# Fitting a minibinder to a bacterial monooxygenase

A site that spans a helix, a strand and a loop poses a mixed chemical problem: nonpolar side chains lie among charged ones and backbone groups, and any polar atom a binder covers must give up its water. Here that site belonged to the antibiotic biosynthesis monooxygenase of Leucobacter luti, or possibly one domain of it.

Target sequence: MQRARIRFVERISKEMSGAGIPELREQIEAQCPPGFMAVSAPYRKSPGENEDAMQVTATYERRDSMREIEGETREELDAQVPEGWQVLGIWRD

Starting minibinder, 86 residues: SYERFLKFLKSELFMEFLKNLEKSEDPEVREAAKSFRKKIRPEYKKLRSGEISEEEFDKFLESDGIDSVYIMRLERVFEENYELFQ

Computed backbone of the complex, before any changes:
Amino acid sequence: MQRARIRFVERISKEMSGAGIPELREQIEAQCPPGFMAVSAPYRKSPGENEDAMQVTATYERRDSMREIEGETREELDAQVPEGWQVLGIWRD
Amino acid sequence: SYERFLKFLKSELFMEFLKNLEKSEDPEVREAAKSFRKKIRPEYKKLRSGEISEEEFDKFLESDGIDSVYIMRLERVFEENYELFQ
């Protein structure tokens, strides 16, 4: 018997700017939708000569849709995974 | 705090910290550690060799492509284990 943990893939992105990393961290957390978690926010400087502002595109992914499934074979597990869901891990017992 | 994490990030212990986290049970921590190590390793080596100053390295950490979420996750792991790095 094998078990798998699966999760629905849902992503949104939001543009943000701030004076520096601490301010951007506050915005990244404040703008996270319910049930989501921030997964990426690469820094990008403002265009031109003004280097006072940092910009990020924060990407959030849904994290409240996890399910466990069971099957006797990997093929049985894969057949149970709906479209739009991803497999996080597989283990026995 | 972020300030003490930045001091640790510039220390000789940081690369081993990242290598250990690449084996973490938490997939988000593993990805942050792997991606951040690859991104910073060339400049970190310059810092440790004295080729660049701490100020130059600080500017690098704010450069294009440095990921704030990876920094936030690594900092949280550091803070949870702060006693081990004193």

Every structure and outcome here was predicted by a model, and none was measured. Each round mutated the baseline, the best binder so far. At first this was the starting design, which the model could not place reliably on the target.

## The binder's helices

Round 1 tried E75Q, removing a charge from helix 5, where E75 had no established partner. The variant ranked lower. Its placement was also uncertain, so contacts offered no explanation.

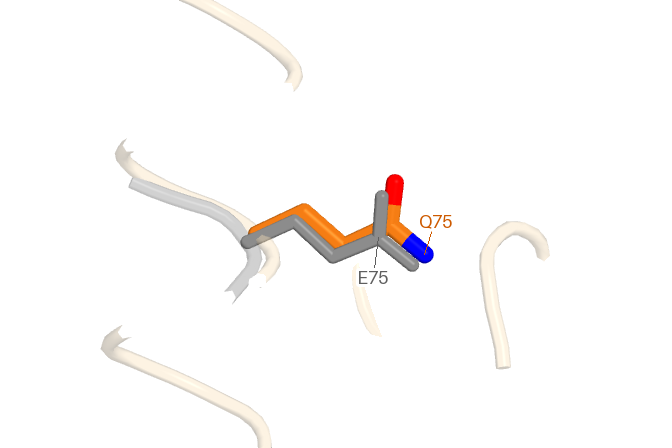
E75Q, with the old binder overlaid on the new pose and no target residue near enough to draw; close-ups show old side chains in gray, new ones in orange and target residues in blue. These views use one predicted model apiece and draw its polar contacts as dashes; the description keeps to bonds found in a majority of the models.

Round 2 combined Y2P+L61A+E75R in helices 1, 4 and 5, at positions with no known contacts. Computed binding went down, and the binder still lacked a settled orientation. Proline's rigidity, the shortened leucine and the reversed charge could not be judged separately.

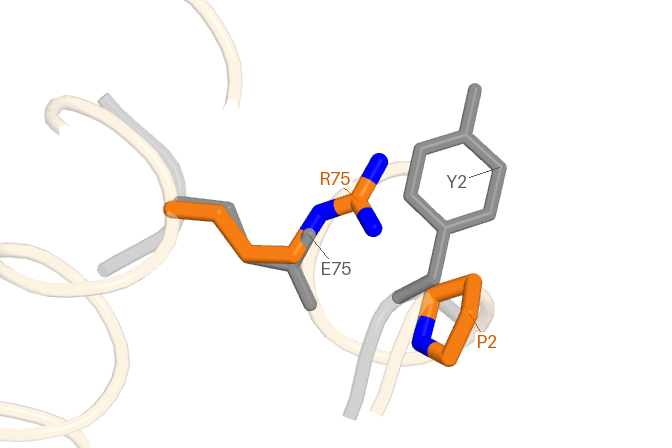
Y2P and E75R, with the old binder overlaid on the new pose and no target residue within drawing range.

In round 3, F14L replaced a helix 2 ring of unknown role with a smaller hydrophobe. The ranking was essentially unchanged, and the baseline stayed. L14 made no consistent contact with the target.

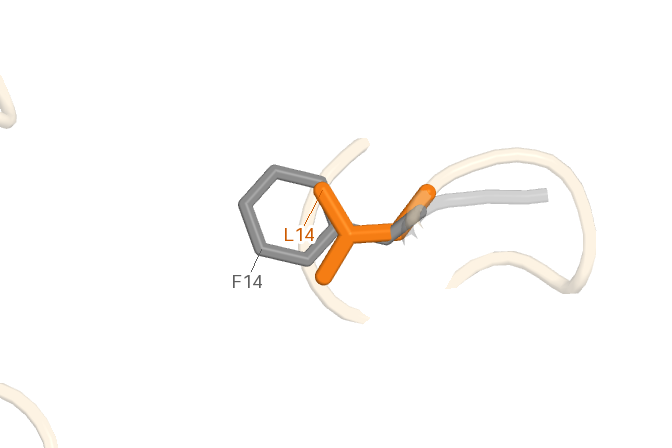
F14L, with no target residue close enough to show.

Round 4 introduced two amides with E28N+I66Q, in helix 3 and the loop before helix 5. Neither original residue had a dependable partner. The pair was predicted to destabilize the complex, and the pose was too uncertain to say why.

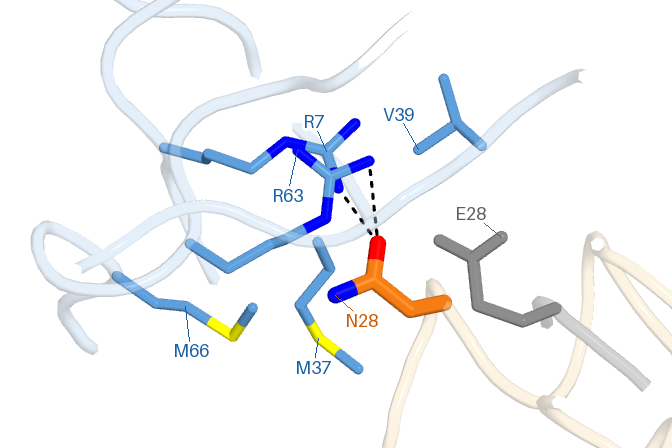
E28N, drawn with target R7, M37, V39, R63 and M66.

Round 5 made two conservative swaps, Y2F+R76K, again with no reliable contacts to go on. This design ranked higher and became the baseline. F2 rested against I21, P22 and R25 on the target's helix, while K76 had no lasting contact. A ring without a hydroxyl plausibly suited that largely nonpolar patch, although neither mutation was tested alone.

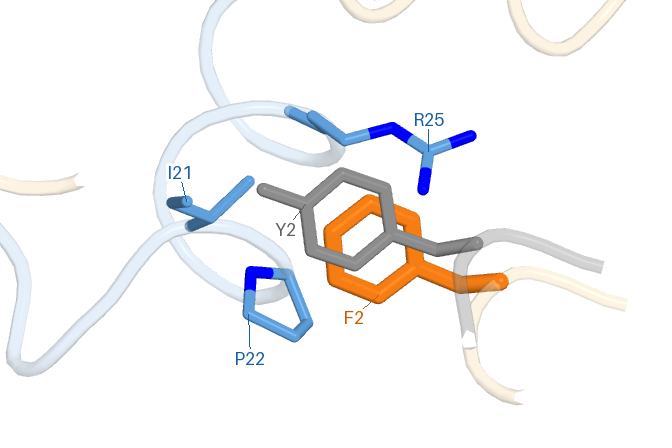
Y2F beside target I21, P22 and R25.

## The target's strand, loop and neighboring helix

Round 6 tested E31K+S68A. E31 had no regular partner, while S68 lay against target Y43 and formed a backbone hydrogen bond with target A41. Computed binding rose sharply, and both mutations were kept. A68 preserved the serine's contacts, K31 only grazed target V39, and binder D67 lost a hydrogen bond to target S40. These contacts hardly explained so large a gain. Alanine may have helped by favoring the helix and sparing a hydroxyl from burial.

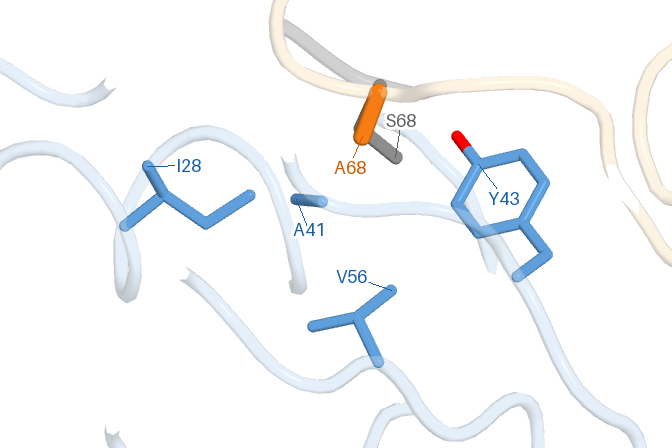
S68A among target I28, A41, Y43 and V56.

Round 7 paired F2R+I66F. F2 had covered target I21, P22 and R25, while I66 both leaned on target Y43 and shared a backbone hydrogen bond with it. The variant ranked far lower. R2 still reached I21 and P22 but brought its positive charge close to R25, a likely source of repulsion. F66 kept the isoleucine's contacts. Elsewhere, binder L61 gained a backbone hydrogen bond to Y43 and E62 a salt bridge to target K45, while E62 left target M54 and A68 left Y43.

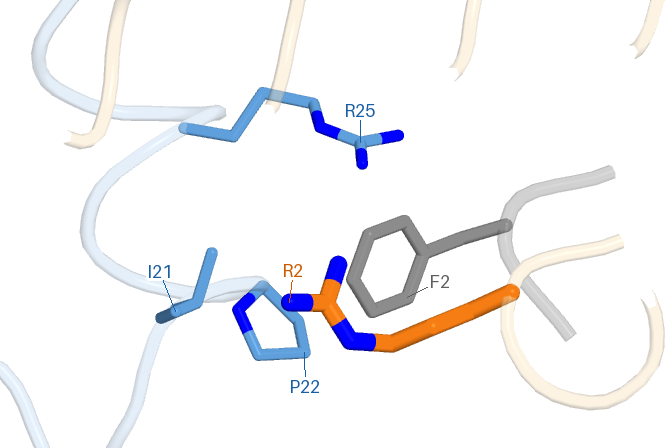
F2R next to target I21, P22 and R25.

Round 8 isolated I66F, at the residue that gripped target Y43 through both backbone and side chain. Computed binding fell. F66 retained both interactions and binder I71 also reached Y43, so the contacts gave no obvious cause. The drop was smaller than in round 7, suggesting that F2R had carried a cost of its own.

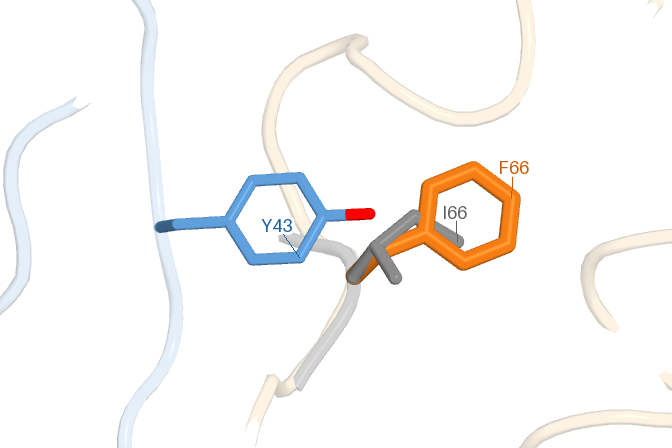
I66F alongside target Y43.

In round 9 came E62N+S63N+V69R. E62 had rested on target I21 and M54, S63 had brushed target Y43, and V69 had nestled against the target from A38 through A41. The trio was predicted to destabilize the complex severely, and the model could no longer place the binder. A long, charged arginine probably fitted poorly in valine's snug space, though the asparagines may have contributed.

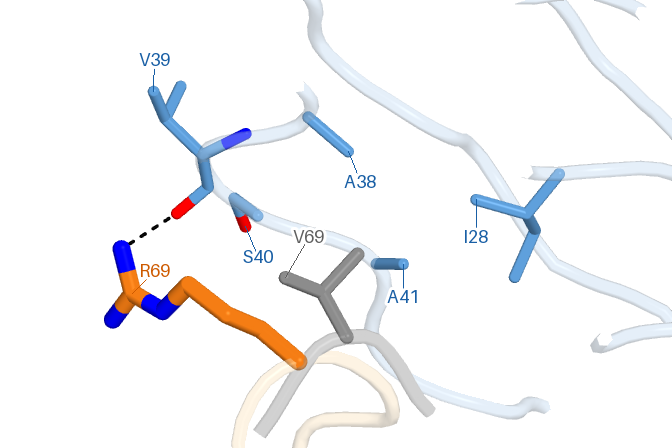
V69R with target I28, A38, V39, S40 and A41.

Round 10 applied L61I+E62Y+D67Y. L61 had lightly touched target I21 and Y43, and E62 had lain on target I21 and M54. D67 had sat against target S40, A41 and P42, hydrogen bonding to the A41 backbone. The design ranked much lower and had no dependable pose. Replacing a compact hydrogen-bonding aspartate with a bulky ring was one plausible cause, but it was never tried alone.

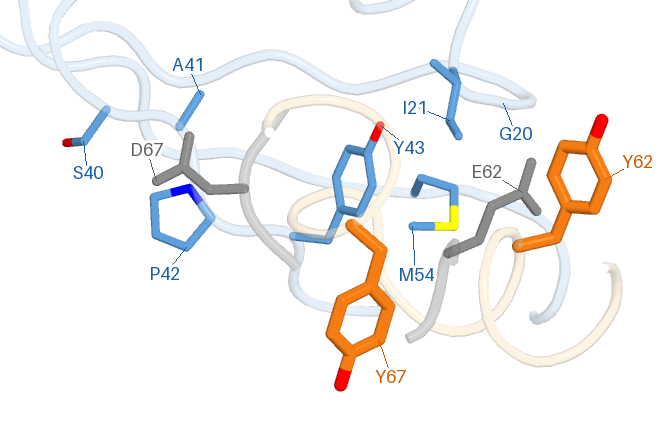
E62Y and D67Y, overlaid on the earlier pose, with target G20, I21, S40, A41, P42, Y43 and M54.

Round 11 brought together F14L+I66F+F85Y. Of the old residues, only I66 engaged the target consistently, through its packing and backbone bond with Y43. Computed binding went up, making this the baseline. F66 held the same contacts, while L14 and Y85 stayed clear of the interface. Binder L61 gained a backbone hydrogen bond to Y43, and I71 packed against target I21 and Y43. A subtle reseating may have helped, but no single mutation could take the credit: in earlier backgrounds, F14L had been neutral and I66F unfavorable.

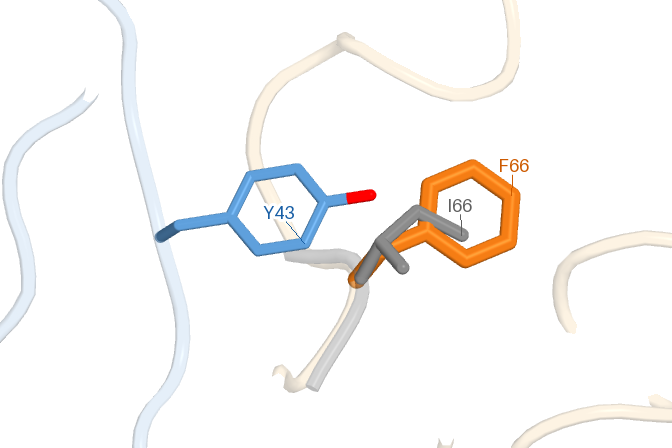
I66F, shown with target Y43.

Round 12 tried K59N+G65Y. K59 had no persistent contact, whereas G65 formed a backbone hydrogen bond with target Y43. The pair ranked lower. Neither new residue held onto the target, and binder D64 lost its hydrogen bond to the backbone of target K45. Glycine can adopt backbone angles that tyrosine resists, so the loop may have lost the shape those bonds required.

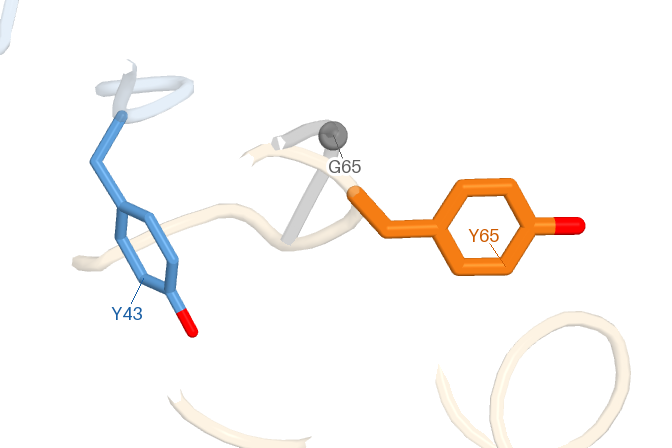
G65Y near target Y43.

## Helix 5 and the adjoining loop

Round 13 made M72D+R73L. M72 had stretched across target R25, I28 and E29, and R73 had hydrogen bonded to the backbone of target A38. The change was predicted to destabilize the complex. D72 formed a salt bridge with R25 but reached neither I28 nor E29, and L73, with no side-chain donor, lost touch with the target. Also gone were binder E28's salt bridge to target R63, V69's packing on I28 and I71's on target I21. One new ion pair apparently could not repay those losses.

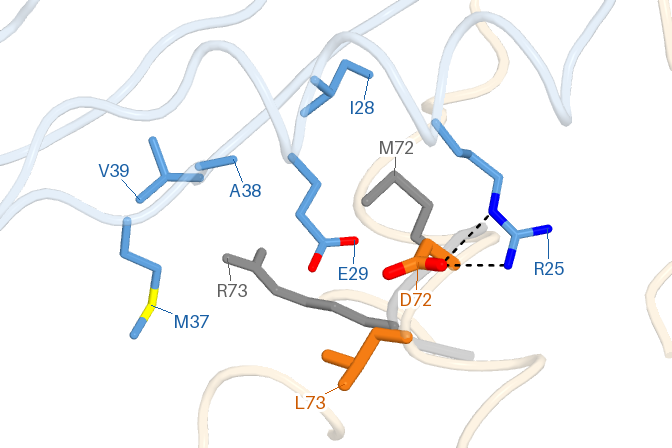
M72D and R73L, with target R25, I28, E29, M37, A38 and V39.

Round 14 tested A68G+R73Y. A68 had touched target Y43 and bonded backbone to backbone with target A41, while R73 had bonded to target A38. Computed binding dropped steeply. Both hydrogen bonds survived and Y73 added packing on target M37, but G68 no longer touched Y43. Despite gains at binder F2, D67 and E75, L61 lost its bond to Y43, and V69 and I71 slipped off target I28 and I21, respectively. Glycine may have loosened helix 5, though the tyrosine could share the blame.

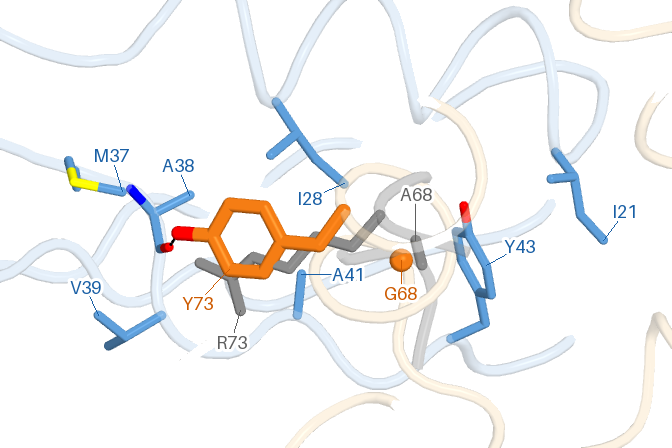
A68G and R73Y amid target I21, I28, M37, A38, V39, A41 and Y43.

Round 15 combined K31M+S63F, at residues that only skimmed target V39 and Y43, respectively. The variant ranked about level with the baseline, which was retained. M31 had no stable contact, and F63 settled on Y43. However, binder F66 lost its packing and L61 its hydrogen bond there, and D64 left target R44. The new ring seemed to trade one set of contacts for another.

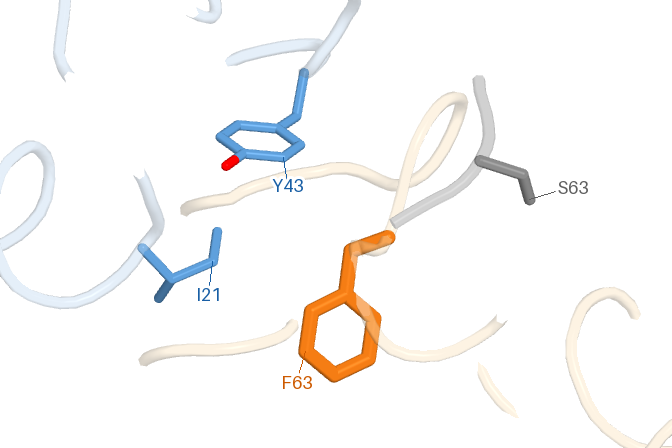
S63F, with the old binder overlaid on the new pose, beside target I21 and Y43.

Round 16 introduced E75W, replacing a glutamate that by then formed a salt bridge with target R25. The mutation was predicted to stabilize the complex and was kept. W75 spread over target I21, P22 and R25, while binder M72 lost contact with target E29. Covering nonpolar surface with a broad ring probably outweighed the ion pair. The glutamine and arginine tried here earlier offered no such ring, though they were tested in a binder with no settled pose.

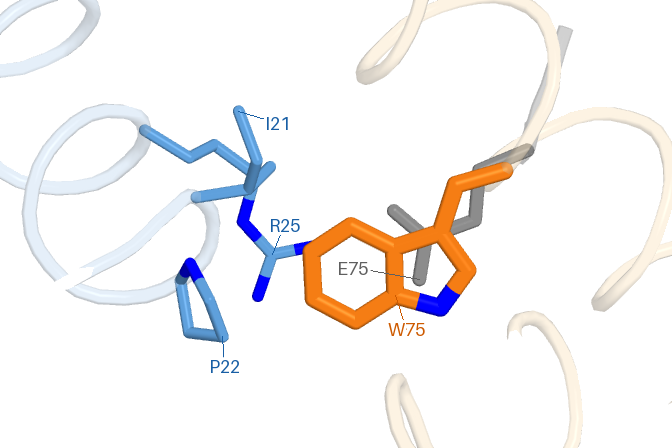
E75W against target I21, P22 and R25.

## The whole interface

The round 16 design was the best overall, carrying Y2F+F14L+E31K+I66F+S68A+E75W+R76K+F85Y. It ranked far higher than the start, and its interface was predicted with confidence.

Final sequence: SFERFLKFLKSELLMEFLKNLEKSEDPEVRKAAKSFRKKIRPEYKKLRSGEISEEEFDKFLESDGFDAVYIMRLWKVFEENYELYQ

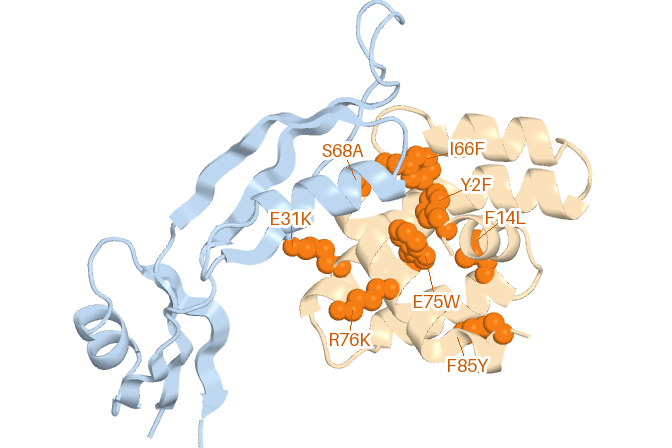
The final complex, with the target in pale blue, the binder in pale orange and side chains that differ from the start as orange spheres.

On the target's helix, the predictions favored nonpolar cover. Binder F2 and W75 supplied aromatic rings over I21 and P22, I71 added packing on I21, and M72 spanned R25 and I28. Target R25 appeared better served by packing than by a salt bridge, and a positive charge beside it looked unfavorable.

Along the target's strand and loop, the predictions favored a close fit with backbone hydrogen bonds. That meant compact residues at binder G65, D67, A68 and V69, with F66 and I71 against target Y43, although F66 was favored only in combination. Binder D64 and R73 bonded to the backbone of target K45 and A38, respectively, and binder E28 paired with target R63.

The predictions argued against bulk at binder positions 65 and 67, glycine at 68, and charge at 2, 69 or 72. Each of those warnings came from a round with several mutations, so they remain inferences.